# Tuning a minibinder against a DUF1636 protein

The target is a DUF1636 domain-containing protein from Alphaproteobacteria, and the starting design is a helical minibinder of 71 residues. Every structure and every effect on binding described here is computed, with nothing measured in the lab.

Target sequence: MVGPPKSLHDLHRVEAQVRVTCRSCRASELWELDALITEVRNNGGNTDWAAARWAVKCPQRCAAPRVTLLAVPFGKQRARRQAHRNTLINLALQILRDAAQRSSDEAVGTVEVRLALHVLRPFVGEQRLLTEFWKTAIIEPRHPWTSCLVPYRAIKQRLIDRGAQAGEANRP

Starting design: MSEEDRQEAYFNLWMAAGGNEKLANELLDILESDDFDERLAAVGERLKAQGKKKRWEFVKLMIEDIRDVYQ

Here is the predicted structure of the unmutated complex.
């Protein structure tokens, strides 16, 4: 590509998907590039990058749609990496939740908890939250199942706030 | 903002900048800055002084849209 893409067709060079976001209802979805080109042409629109948004409808079919189009270079490859990362975060959180719900007398996989905290460290960005979980769940459990849920929930909320966790309901 | 989100943002800013890598990197820095409005306004004044008003209008639209998506 000598210069920047000027049309939807030019985005094939980077195997892009296109993120369509409605400015009114904030609904968002990823489109395959060929499907979006077809949609724009079927609506009588211009496939030039600056103009294509006027021919694209809201994912929820708002009556007067105004959408934002953002190119996602190598979109399928990115989606696979994100899905893998989400799987690791969700598994780590499940390990912490299981540990937080156990009594001090039950066998807790201390190696598994340590690995889970290690996995979460780059996404939490704050050592203190992870240390507090370890202290209350492994070192000094005072109440078998309620005292550890507070630091677990703090870690989860931190991950949500930093955009690393999409929410529990989105897992299988 | 994740590294992948930053790479995506950069690509869209690069398109908005008409392929000017120096401008695209400046816009990416502005996107992540605490003084977004002031620094973006300075870019706008600079582009208008260079006779690039239409480039400025497209850049402004894109960086504000990108901010809304990623922040």
């Amino acid at each position: 590509m000598v210069g920047p893409p000027k049309s939807l067709h030019d985005l094939h060079r980077v195997e892009a998907q296109v993120r369509v976001t409605c400015r009114s209802c904030r609904a968002s979805e990823l489109w395959e590039l060929d499907a979006l080109i077809t949609e724009v042409r079927n609506n009588g629109g211009n496939t030039d990058w600056a103009a294509a948004r006027w021919a694209v409808k809201c994912p929820q079919r708002c009556a007067a749609p105004r959408v934002t189009l953002l190119a996602v270079p190598f979109g399928k490859q990115r989606a696979r990496r994100q899905a893998h990362r989400n799987t690791l975060i969700n598994l780590a959180l499940q390990i912490l939740r299981d540990a937080a719900q156990r009594s001090s007398d039950e066998a807790v996989g201390t190696v598994e908890v340590r690995l889970a905290l290690h996995v979460l460290r780059p996404f939490v960005g704050e050592q203190r939250l992870l240390t507090e979980f370890w202290k209350t769940a492994i070192i000094e459990p005072r109440h078998p199942w309620t005292s550890c849920l507070v630091p677990y929930r703090a870690i989860k909320q931190r991950l949500i706030d930093r955009g690393a966790q999409a929410g529990e309901a989105n897992r299988p | 903002m994740s590294e992948e989100d930053r790479q995506e943002a950069y690509f869209n800013l690069w398109m908005a900048a008409g392929g000017n890598e120096k401008l695209a990197n400046e816009l990416l820095d502005i996107l992540e800055s605490d003084d977004f409005d002031e620094r973006l306004a300075a870019v706008g004044e600079r582009l208008k002084a260079q006779g690039k008003k239409k480039r400025w209008e497209f850049v402004k639209l894109m960086i504000e849209d990108i901010r809304d998506v990623y922040q």

The binder meets the target with helices 1 and 4. On helix 1, F11 sits among target P5, L11, V14, A71 and P73, and N12 hydrogen-bonds to the backbone of target A71. Binder W14 and M15 lie against target P5, while binder E4, D5 and E8 pair with target arginines.

On helix 4, F58 rests on target W49 and A50, and L61 on target R53. Binder D65 forms a salt bridge with target R23, and binder I66 and V69 cover target L70.

## 1. D29E

D29E is predicted to be harmless but brings no gain, so the starting design stays. Neither acid keeps a steady contact with the target from this helix 2 position, which probably explains the indifference.

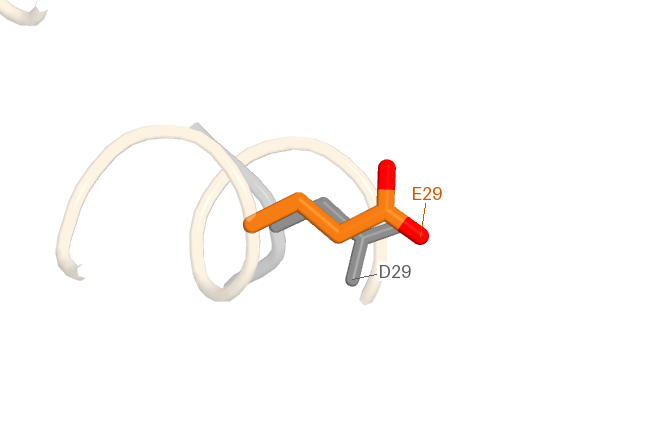
D29E, with the old side chain gray and the new one orange; target residues are blue in close-ups, but none is near enough to draw here. In every panel, a dashed line is a polar contact in that particular model; the discussion ignores those that don't recur across predictions.

## 2. F11Q

Predicted affinity decreases sharply with F11Q, and the change is dropped. Phenylalanine fills a nonpolar pocket on the target, whereas the glutamine variant cannot be placed reliably. A flexible, polar amide is probably a poor substitute for the ring.

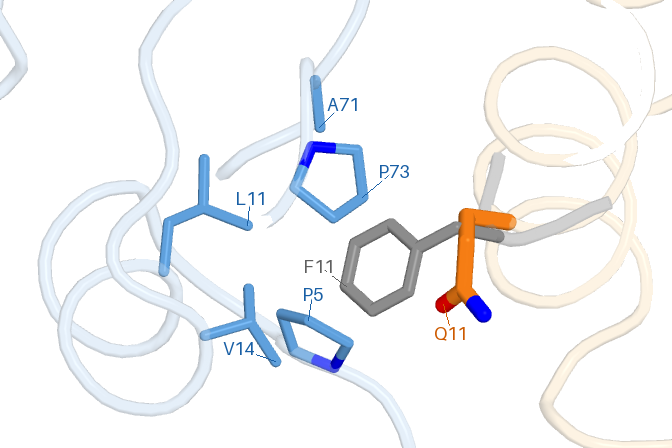
F11Q among target P5, L11, V14, A71 and P73.

## 3. F11S

F11S is expected to reduce affinity greatly and is also dropped. No dependable binding arrangement emerges. Small, polar serine would likely leave most of the pocket empty.

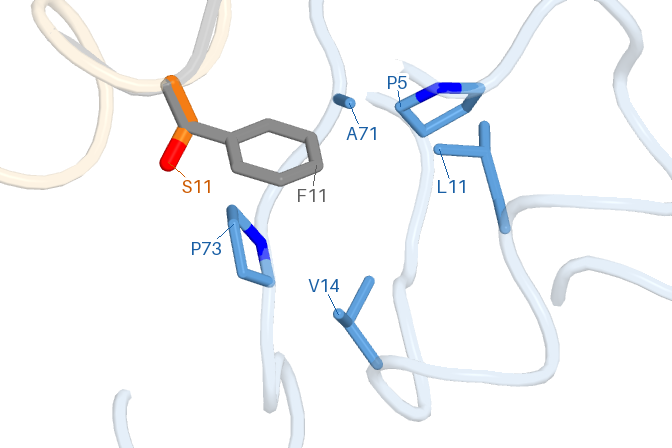
F11S laid onto the earlier pose, with target P5, L11, V14, A71 and P73.

## 4. D5Y

With D5Y, predicted affinity holds steady, and the change is not kept. A salt bridge to target R78 gives way to a glancing contact with target R19, and binder E4 loses its bridges to target R81 and R85. New contacts may compensate: binder D68 pairs with target R23, and binder V69 meets target T21.

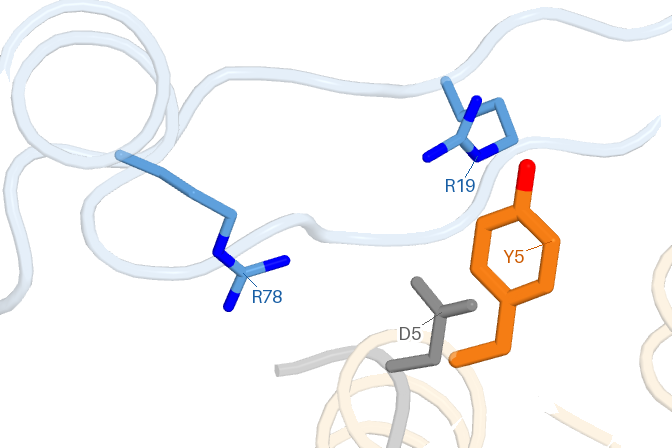
D5Y with target R19 and R78.

## 5. F11V

The modelled interaction gets much weaker with F11V, so phenylalanine stays. The binder's placement becomes uncertain even though valine is nonpolar. Taken with glutamine and serine, this suggests that the pocket needs the ring's size and shape as well as its hydrophobicity.

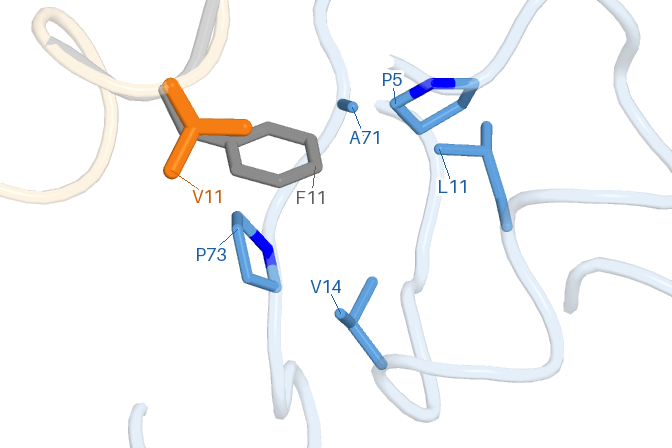
F11V overlaid on the earlier pose, beside target P5, L11, V14, A71 and P73.

## 6. I66E

I66E is predicted to be very harmful and is discarded. The isoleucine on helix 4 leans against target L70, and the variant has no well-defined fit. Pressing a carboxylate against leucine would probably strip away its water without offering a charged partner.

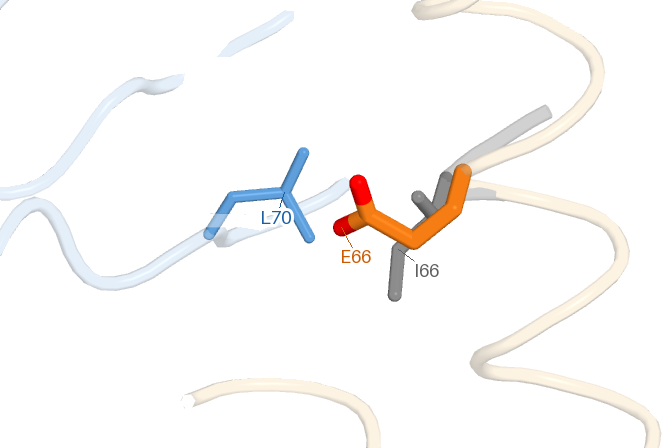
I66E laid onto the earlier pose, next to target L70.

## 7. D5P and D65P

Together, D5P and D65P decrease predicted affinity, and neither is kept. Binder position 5 loses its salt bridge to target R78, and position 65 loses its bridge to target R23 while still touching target T68. Binder E4 shifts its pairing to target R78, and binder F11 loses target V14. Proline can also disrupt helices, but the blame cannot be divided between the two changes.

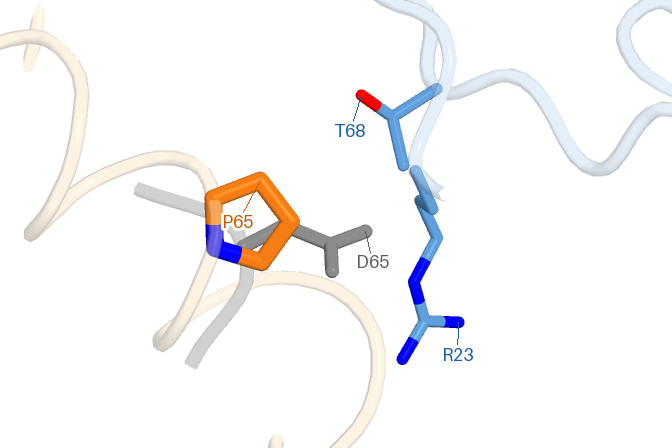
D65P with target R23 and T68.

## 8. F11W and W14I

Combining F11W with W14I makes the modelled interaction far weaker, leaving the start as the best design so far. The variant finds no convincing position on the target. Tryptophan may overfill the pocket, or isoleucine may poorly replace the ring that lay along target G3, P4 and P5.

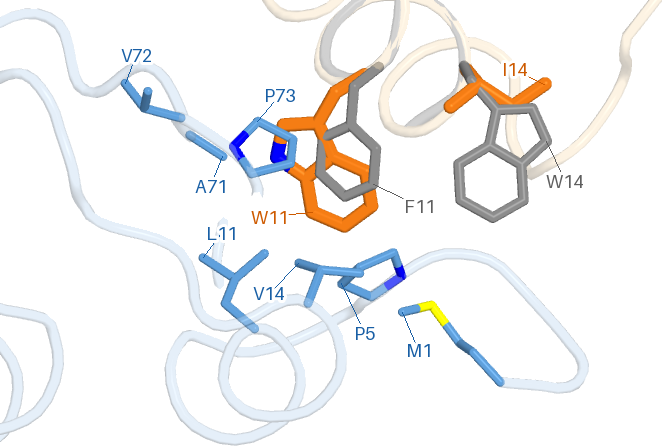
F11W and W14I on the earlier pose, with target M1, P5, L11, V14, A71, V72 and P73.

## 9. W14Y and F58E

The pair W14Y and F58E is expected to enhance affinity, and this variant becomes the best design so far. Both positions actually lose contact: tyrosine keeps only target P4, and glutamate just grazes target A50, leaving target W49 behind.

The gains appear elsewhere, as binder D65 bridges to target R66 and binder D68 to target R23. A more acidic helix 4 may suit this arginine-rich surface, though neither change is tested alone.

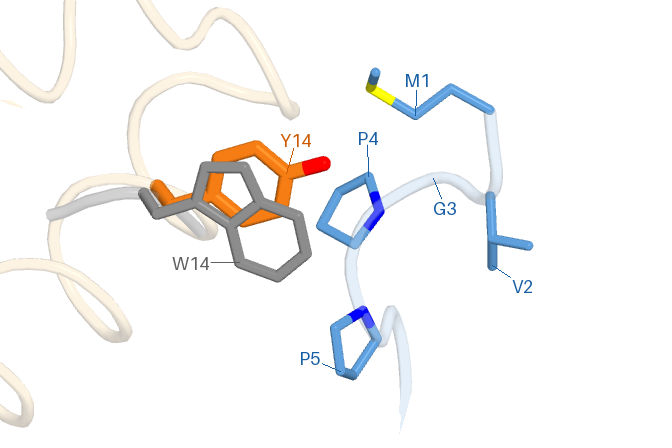
W14Y beside target M1, V2, G3, P4 and P5.

## 10. L61D

L61D leaves predicted affinity about level with the best design so far and is not carried forward. Leucine's packing against target R53 becomes a salt bridge, while binder D65 loses its bridge to target R66. The exchange seems roughly even.

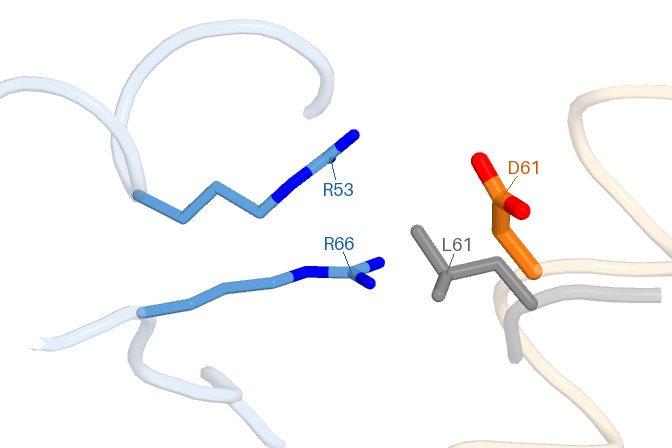
L61D with target R53 and R66.

## 11. N12M and E64W

Predicted affinity decreases steeply with N12M and E64W, and both are dropped. The complex no longer has a reliable arrangement. Methionine cannot reproduce asparagine's side-chain hydrogen bonding, and binder E64 had no steady target contact. That makes the loss of the bond to target A71 the likelier cause, although the pair cannot prove it.

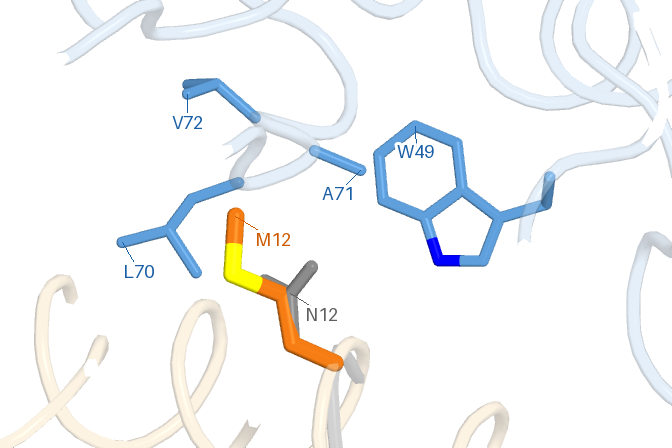
N12M overlaid on the earlier pose, with target W49, L70, A71 and V72.

## 12. G18R

G18R is predicted to be neutral, so glycine stays. Either residue in this binder loop only brushes target P4, and the arginine finds no partner on the target. The bridge from binder D65 to target R66 disappears without an evident cost.

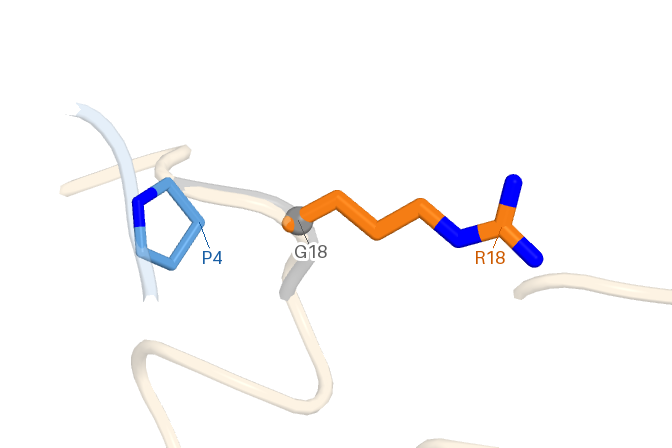
G18R near target P4.

## 13. M62E

With M62E the modelled interaction gets stronger, and the change joins the best design so far. Methionine made only marginal contact with target W49, L69 and L70, whereas glutamate forms a salt bridge with target R53. Further along helix 4, D68 gains a salt bridge and a backbone hydrogen bond with target R26.

Unlike L61D, this change reaches the same arginine while giving up little packing, which may explain the difference.

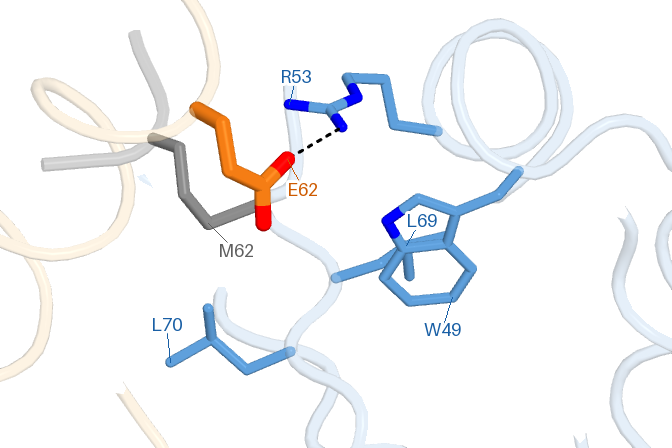
M62E with target W49, R53, L69 and L70.

## 14. I66V

I66V is predicted to be harmless, with no gain to justify keeping it. Valine rests against target L70 just as isoleucine does. Set beside I66E, this suggests that nonpolar character matters more here than one extra carbon.

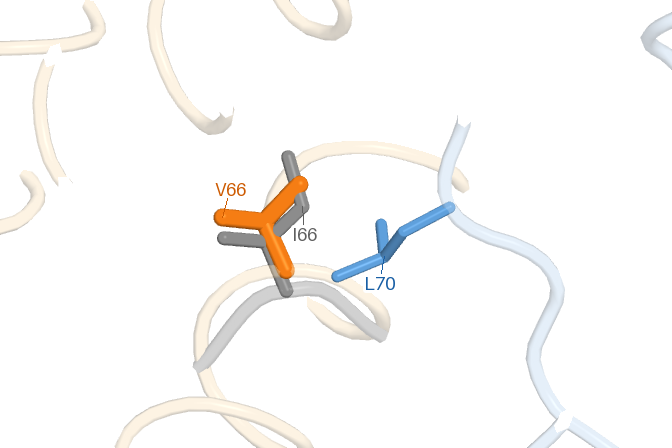
I66V against target L70.

## 15. N12L

N12L is expected to reduce affinity severely, so asparagine stays. The binder can no longer be positioned with confidence. Leucine is similar in size, but its side chain cannot hydrogen-bond to the backbone of target A71. This single change strengthens the case that the bond helps hold helix 1 in place.

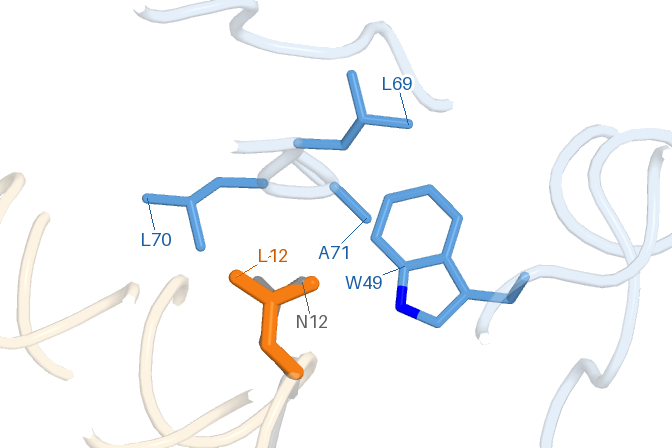
N12L laid onto the earlier pose, with target W49, L69, L70 and A71.

## 16. E8D

Predicted affinity increases with E8D, which is added to the best design so far. The shorter acid keeps the salt bridge to target R78 but gives up target R19 and V72. Binder D5 loses its own bridge to target R78, while binder E58 settles against target A50. These contacts do not clearly explain the gain.

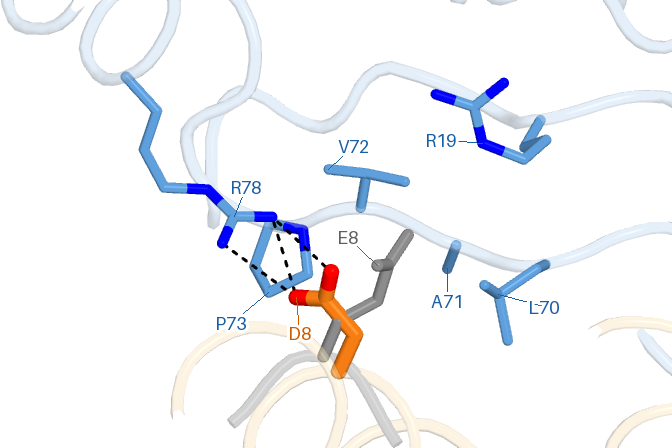
E8D with target R19, L70, A71, V72, P73 and R78.

## 17. D8E and N12R

The reversion D8E, combined with N12R, is predicted to be very harmful, and neither is kept. The binder moves to a different pose, with its R12 against target H84, T87 and L88 and its E8 against target L88. Arginine may be too long for the original site at target A71, but the variant also undoes a favorable change, so both could contribute.

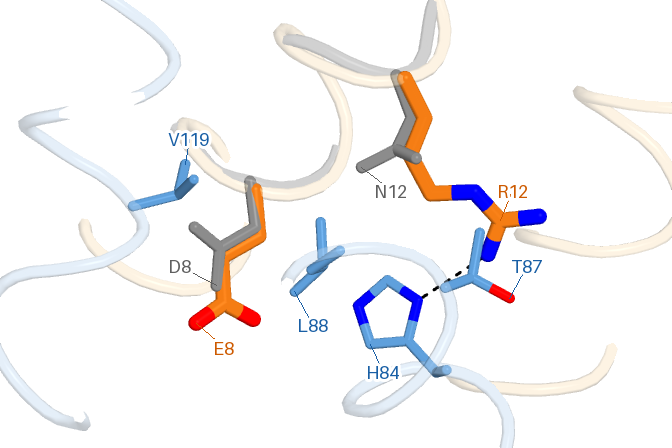
N12R and D8E, with the old binder laid onto the new pose near target H84, T87, L88 and V119.

## The final design and what the target wants

The best design overall is variant 16, carrying E8D, W14Y, F58E and M62E. Its predicted interaction is far stronger than that of the starting design, and its interface is modelled with confidence.

Final sequence: MSEEDRQDAYFNLYMAAGGNEKLANELLDILESDDFDERLAAVGERLKAQGKKKRWEEVKLEIEDIRDVYQ

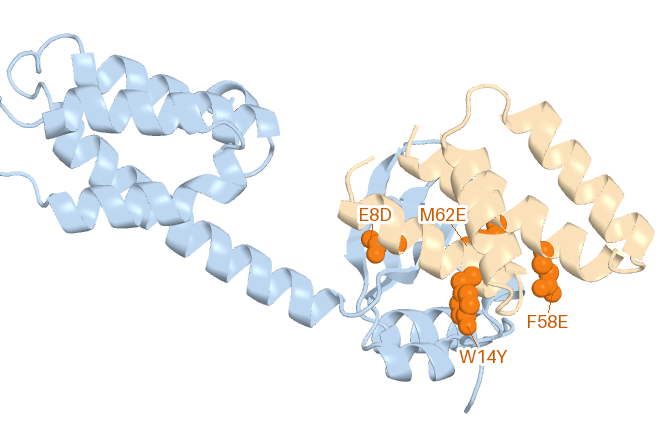
The final complex, with the target pale blue, the binder pale orange and the side chains of E8D, W14Y, F58E and M62E as orange spheres.

On binder helix 1, the predictions favor phenylalanine at 11 for the nonpolar pocket and asparagine at 12 for the backbone of target A71. Around them sit a short acid at 8 for target R78, tyrosine at 14 against target P4, and methionine at 15 against target P5, L11 and W49.

On helix 4, they favor acids facing arginines: binder E62, D65 and D68 together engage target R23, R26, R53 and R66. Binder position 61 accepts leucine or aspartate, and glutamate at 58 is supported only in combination with Y14. Position 66 does best with a nonpolar side chain, although binder Y70 is the helix 4 residue covering target L70 in the final model.

The predictions argue against replacing binder F11 or N12, placing an acid at 66, or swapping the helical aspartates at 5 and 65 together for prolines. Added negative charge looks most promising where a loosely engaged side chain lies within reach of a target arginine.